Q: What are the sequences?

A: The target is erythropoietin from Clupeocephala: MLQKTGRGLLALLLIVLEWTRPGLPTPLRPICDLRVLDHFIKEARDAEVAMKSCREGCSLSDSVTVPQTTVDFDVWEKKNALEQAQEVQSGLWLLQQALSLLRTSVTNTAMHSHIDNSIRNLLSINAVLRSLNIQEYTPPASTAGLEGTWRVSSATDLLQVHVNFLRGKVRLLLLDAQACQQDVS

The starting design is a 71-residue minibinder: DDEKFKKFAKYGKILYGPELTEEEKEEFKRLTEEKNPKELAEFFKKLAKKLPGDESIKYLAKKLEEYVEKQ

Co-folded model of the target and the binder:
């Protein structure tokens, strides 16, 4: 009994100490496991597909500001870890605002679970980024006039931007050695 | 110049590896090992048709074509 309790407690302490120590390399987290992000991307695509088939109650009530999704690799590589994290966090915040508007604009109840899943998945990514202690992102007072952004007017376009942002910049950030400890070479 | 080719292959694998069939993964590996930038650009163009609206794959193919023209 004492031997089994001691080994179990020691294992739990080692896991907790490794997870909670600031500045140390962290072990792979669920979001740094590509299967978790791939699942979020699949759910984003399912939402886009469902939106394309929606014939009523699926209009976006106003245009929304969205991040640029194109990855210019030369520019990306020249950014330090802080700049890369800020770009991703800014885009996640824009998509949270845009998807929240979409959620209130859509009256088609079949689409609500898709949109709610997408918002929940964005919150999960944000939680991981905060836990990595890269830097706390302070969102702007509004989405108006932000550089490196553009506007979309359709729900389908918004959901396509969402898919492309997750597959592009989010994947790059999470696979980078600066954000996760996984060797991606 | 060899480092630029490796960069294009690296980012292509990171961003699009999960989208590839097993046959496409084997072709991608062959093209990167043979260091054939022209055929790799064509590979990315074909992938872009499978991923409509993905501007990053189109950008990657374009940059690889520019790399080939500078050689």
């Amino acid at each position: 009994m004492l031997q089994k309790t001691g080994r179990g407690l020691l294992a739990l302490l080692l896991i907790v100490l490794e997870w909670t120590r600031p500045g140390l390399p962290t072990p792979l987290r669920p979001i740094c496991d590509l299967r978790v992000l791939d699942h979020f991307i699949k759910e984003a695509r399912d939402a886009e597909v469902a939106m394309k088939s929606c014939r009523e109650g699926c209009s976006l009530s106003d245009s929304v500001t969205v991040p640029q999704t194109t990855v210019d690799f030369d520019v990306w590589e020249k950014k330090n870890a802080l700049e890369q994290a800020q770009e991703v966090q800014s885009g996640l915040w824009l998509l949270q605002q845009a998807l929240s508007l979409l959620r209130t604009s859509v009256t088609n109840t079949a689409m609500h679970s898709h949109i709610d899943n997408s918002i929940r998945n964005l919150l999960s990514i944000n939680a991981v980024l905060r836990s990595l202690n890269i830097q706390e992102y302070t969102p702007p007072a509004s989405t108006a006039g932000l550089e490196g952004t553009w506007r979309v007017s359709s729900a389908t376009d918004l959901l396509q931007v969402h898919v492309n942002f997750l597959r592009g910049k989010v994947r790059l950030l999470l696979l980078d050695a600066q954000a996760c400890q996984q060797d991606v070479s | 110049d060899d480092e630029k080719f490796k960069k294009f292959a690296k980012y292509g694998k990171i961003l699009y590896g999960p989208e590839l069939t097993e046959e496409e993964k084997e072709e991608f590996k062959r093209l990167t090992e043979e260091k054939n930038p022209k055929e790799l650009a064509e590979f990315f163009k074909k992938l872009a048709k499978k991923l409509p609206g993905d501007e990053s794959i189109k950008y990657l193919a374009k940059k690889l074509e520019e790399y080939v023209e500078k050689q």

Q: Where do they meet?

A: The site spans the target's T69–D72 loop and helical residues including D38, R45, F73, D74, E77 and a stretch from Q160 to D176. The binder faces it with helix 1, helix 4 and the loop before helix 4. Every structure and binding effect here is computed, not measured.

Q: The first trial is I14R, in the binder's helix 1. What happens?

A: Predicted affinity rises sharply. I14 packs against the target's R171 and L175. Arginine keeps L175, reaches L172 and forms a salt bridge with D176, so its long stem and charged tip seem to suit a hydrophobic patch with an acidic edge. This design becomes the template, the best so far, on which further edits are made.

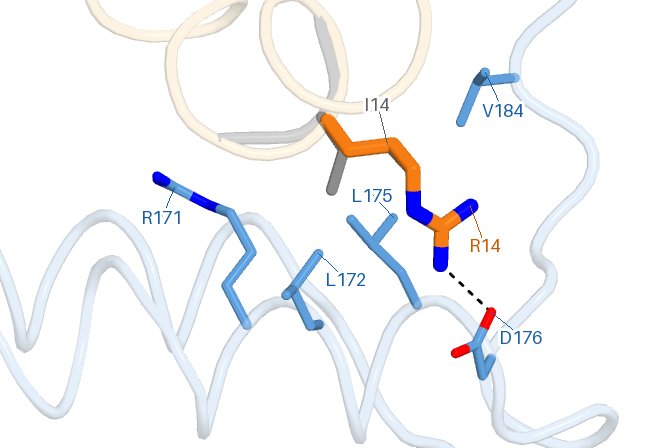
I14R near the target's R171, L172, L175 and D176, with the old side chain gray, the new one orange and target residues blue. Each close-up shows one of several predicted models, with close polar atoms joined by dashes; the discussion ignores those that don't recur across predictions.

Q: What about S56I, in helix 4?

A: It brings a large predicted loss. S56 hydrogen-bonds to the backbone of the target's T69 and V71, whereas the variant has no reliable docked structure. Isoleucine lacks the hydroxyl and adds bulk, either of which could disrupt the fit.

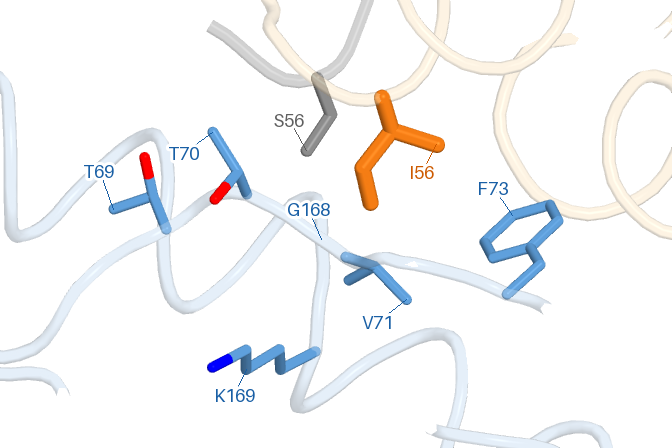
S56I beside the target's T69, T70, V71 and F73.

Q: And P52L, in the binder's loop?

A: The variant is predicted to bind much more weakly, and its placement is uncertain. P52 only grazes the target's Q160, so contacts explain little. Proline's rigidity may position the neighboring G53 and D54, which meet the target's N164 and R167.

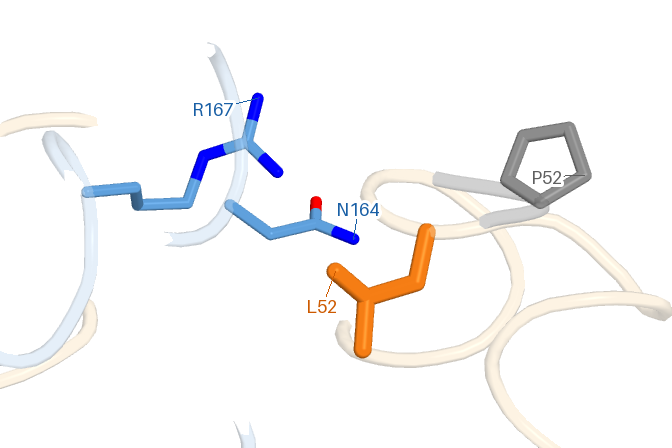
P52L laid onto the earlier design's pose, near the target's N164 and R167.

Q: How does L15S, in helix 1, fare?

A: Predicted affinity falls. L15 lies against the target's F73, G168 and L172, and its backbone hydrogen-bonds to R171. With serine, the binder docks differently and this residue bonds to D38 instead, apparently a poor exchange for the nonpolar packing.

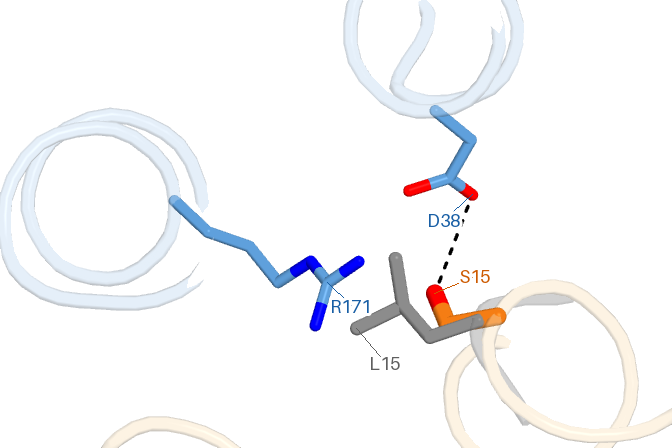
L15S with the target's D38 and R171, the old binder laid onto the new pose.

Q: What does L15A do?

A: It is predicted to be very harmful. Alanine merely brushes the target's D38 and R171, the binder shifts, and its L60 leaves the target's F73. A methyl group is probably too small to fill leucine's place.

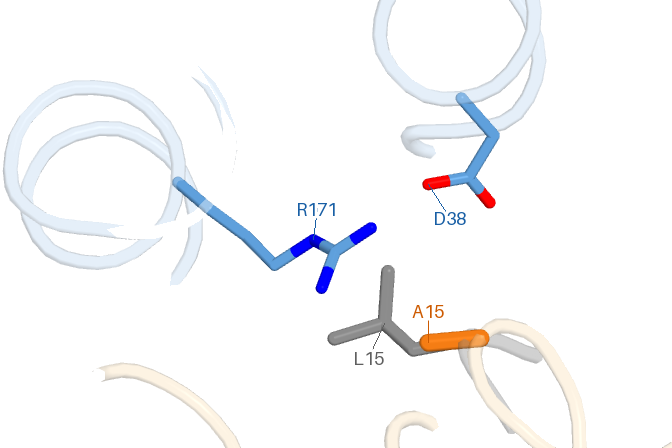
L15A with the target's D38 and R171, the old binder laid onto the new pose.

Q: Next door is Y16F. What is the result?

A: A predicted gain. Both rings rest on the target's R167, so the hydroxyl looks dispensable. Elsewhere, the binder's K4 and K7 pick up packing with the target's F73, and K4 forms a salt bridge with D74. These contacts may contribute, though their link to the edit is unclear. F16 joins the template.

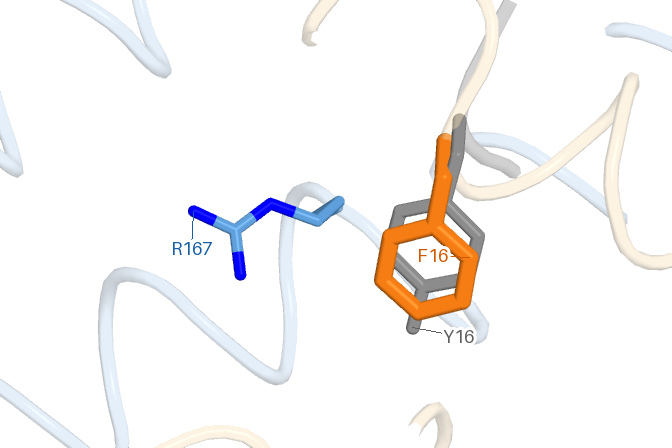
Y16F beside the target's R167.

Q: What about K4E, near the start of helix 1?

A: Predicted affinity drops steeply. Lysine's packing on the target's F73 and its salt bridge with D74 give way to a negative charge close to D74, which likely repels it. The binder's K7 pairs with D74 instead, but P18 loses the target's D38.

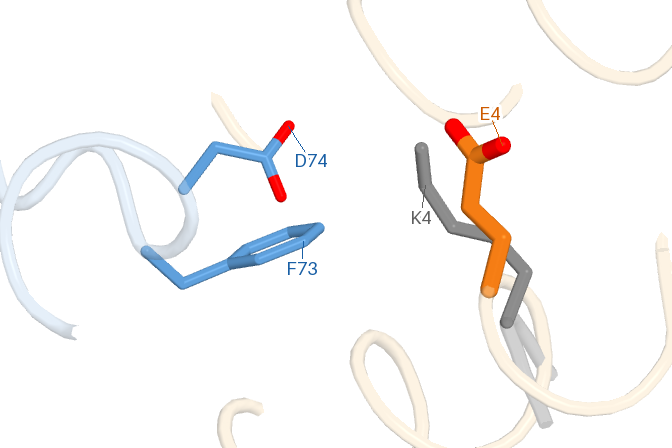
K4E beside the target's F73 and D74.

Q: How does L51M, in the binder's loop, compare?

A: It is predicted to bind more weakly. Either side chain makes only glancing contact with the target's R167, but the binder's E19 loses its salt bridge to that arginine. The effect may therefore be indirect.

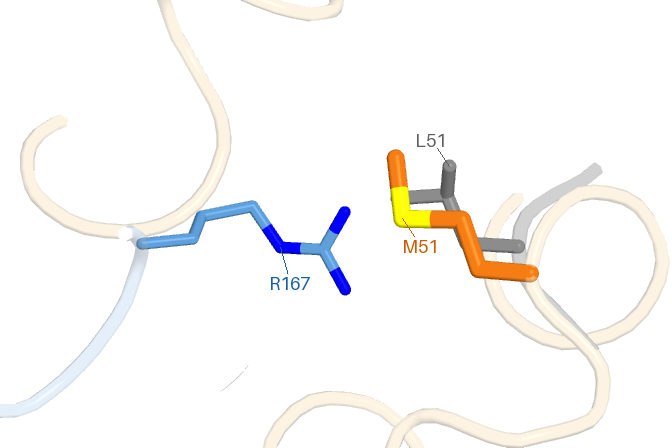
L51M near the target's R167.

Q: And E19Q, in helix 1?

A: This gives a predicted loss. E19 forms salt bridges with the target's R45 and R167, while neutral glutamine holds no lasting contact, suggesting that the charge matters. The binder's F16 also leaves R167, and E55 replaces S56 in hydrogen-bonding to the target's loop.

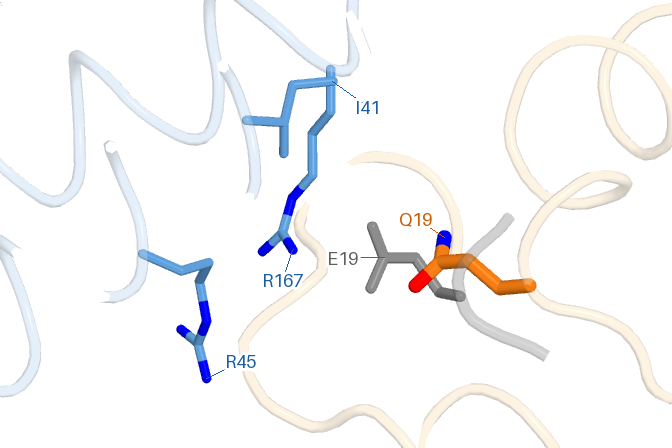
E19Q with the target's I41, R45 and R167.

Q: What happens with Y11M, in the same helix?

A: Predicted affinity falls a long way. Y11 packs against the target's F73, E77 and L172 and hydrogen-bonds to E77. Methionine finds no stable partner, the binder shifts, and its K4 loses F73 and D74. Tyrosine seems to anchor this region, although the trial cannot separate the roles of ring and hydroxyl.

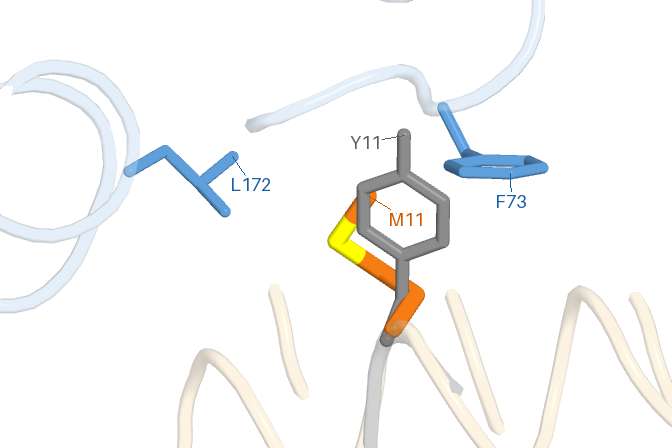
Y11M with the target's F73 and L172, the old binder laid onto the new pose.

Q: What does Y59F do in helix 4?

A: It is predicted to be helpful. Phenylalanine keeps the packing on the target's T70 and D72 but gives up the hydrogen bond to D72, while the binder's R14 gains a backbone hydrogen bond to R171. Perhaps the hydroxyl's bond does not repay the cost of shedding water, though the contacts leave this open. F59 is carried into the template.

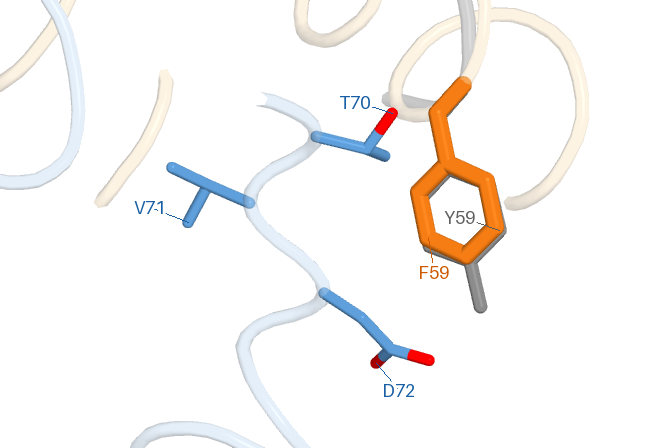
Y59F beside the target's T70, V71 and D72.

Q: How does K4E fare on this template?

A: The result is again a predicted loss, though a smaller one. Glutamate gives up the target's F73 and D74 and settles on nothing else. The binder's K7 bridges to D74 and K63 reaches D72 and F73, possibly cushioning the change, while E19 loses the target's R45.

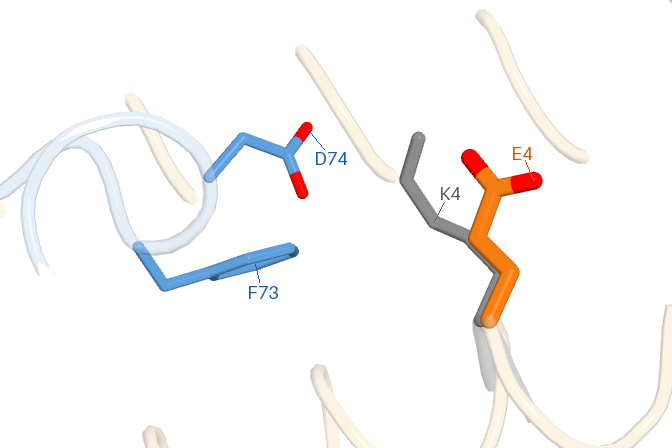
K4E with the target's F73 and D74.

Q: What about E19F?

A: It is predicted to bind far more weakly. The ring packs against the target's D38, I41 and R167, but the salt bridges to R45 and R167 disappear. Nonpolar bulk appears to be no substitute for charge pairing here.

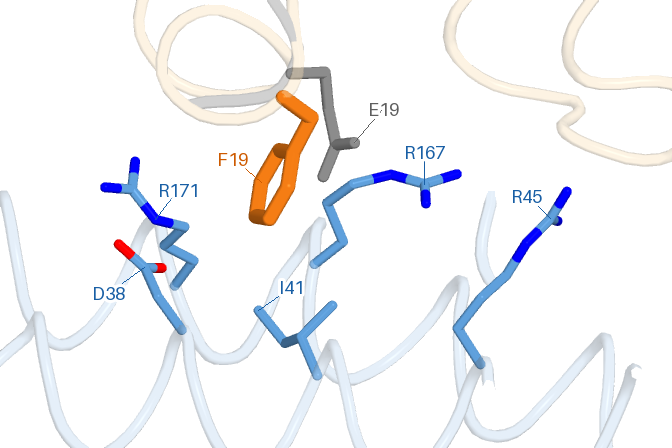
E19F among the target's D38, I41, R45, R167 and R171.

Q: And L15F?

A: A large predicted loss follows. In this template L15 touches the target's V71, G168 and L172, and phenylalanine touches the same residues. However, the binder's F16 comes away from R167 as D54 packs against it. The larger ring may be crowding its surroundings.

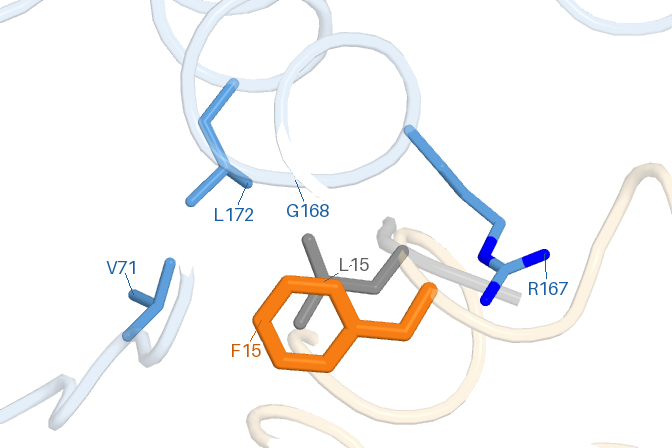
L15F with the target's V71, R167, G168 and L172.

Q: What comes of R14N?

A: Predicted affinity declines. Asparagine retains the target's L175 but loses L172, the D176 salt bridge and the backbone bond to R171. As with the original isoleucine, a shorter, uncharged side chain seems unable to span the patch.

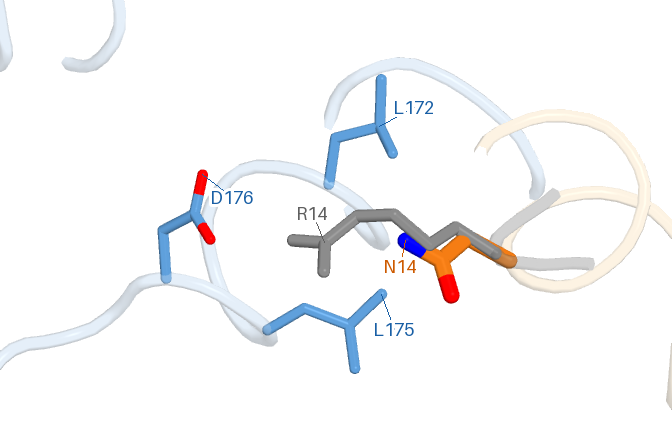
R14N beside the target's L172, L175 and D176.

Q: How does E19D do?

A: It is predicted to be harmful. Aspartate still bridges to the target's R45 and R167, so lost partners do not explain the result. Its shorter reach may give poorer geometry, or it may sit less comfortably in a helix.

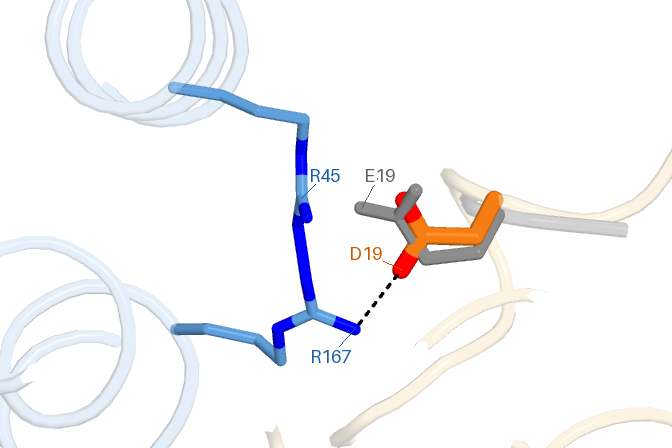
E19D with the target's R45 and R167.

Q: And L15Y?

A: Predicted affinity falls heavily. Tyrosine keeps the target's G168 but trades V71 and L172 for R167. The binder's K4, F16 and P18 also lose their packing on F73, R167 and D38, respectively. With smaller and larger replacements all faring worse, leucine's size and shape probably matter.

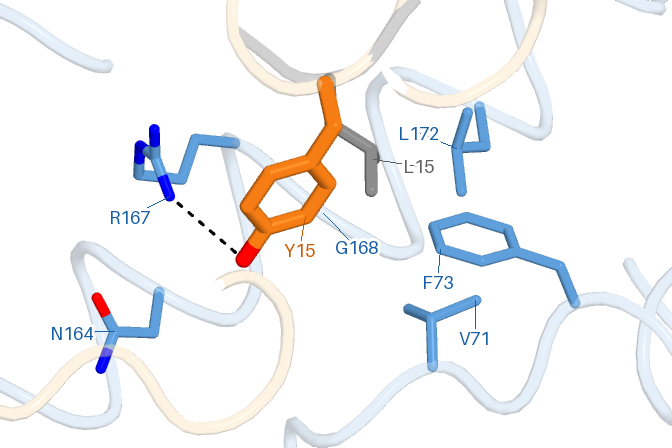
L15Y among the target's V71, F73, N164, R167, G168 and L172.

Q: Which design is best overall?

A: The template carrying I14R, Y16F and Y59F, which has a confidently modelled interface and is predicted to bind much more tightly than the start: DDEKFKKFAKYGKRLFGPELTEEEKEEFKRLTEEKNPKELAEFFKKLAKKLPGDESIKFLAKKLEEYVEKQ

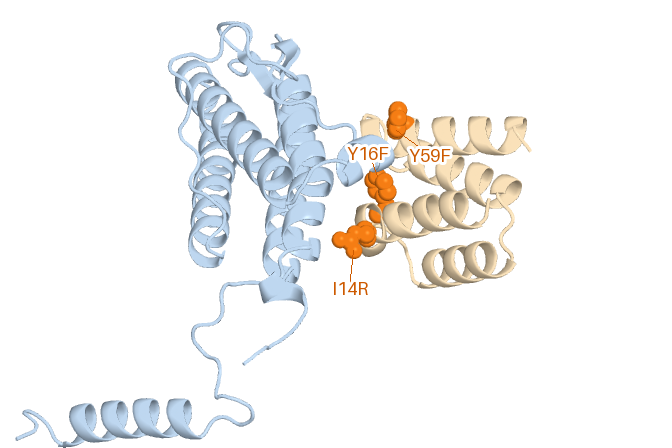
The whole final complex, with the target pale blue, the binder pale orange and side chains that differ from the start as orange spheres.

Q: What does this target want from a binder?

A: The predictions favor a fitted hydrophobic center with complementary charges around it. In the center, the binder's Y11 covers the target's F73 and L172 while bonding to E77, and L15 fits against V71, G168 and L172. Around them, the preference is for lysine at binder position 4 facing D74, arginine at 14 reaching D176, and glutamate at 19 pairing with R45 and R167.

Phenylalanine is favored over tyrosine at binder positions 16 and 59, against the target's R167 and its T70 and D72, respectively. The small hydroxyl side chain of S56 suits the target's loop backbone, and the binder's L51 and P52 are worth keeping despite their scant contact.

The predictions argue against an acid at binder position 4, methionine at 11, short uncharged residues at 14, small or aromatic ones at 15, neutral or shorter ones at 19, and nonpolar bulk at 56.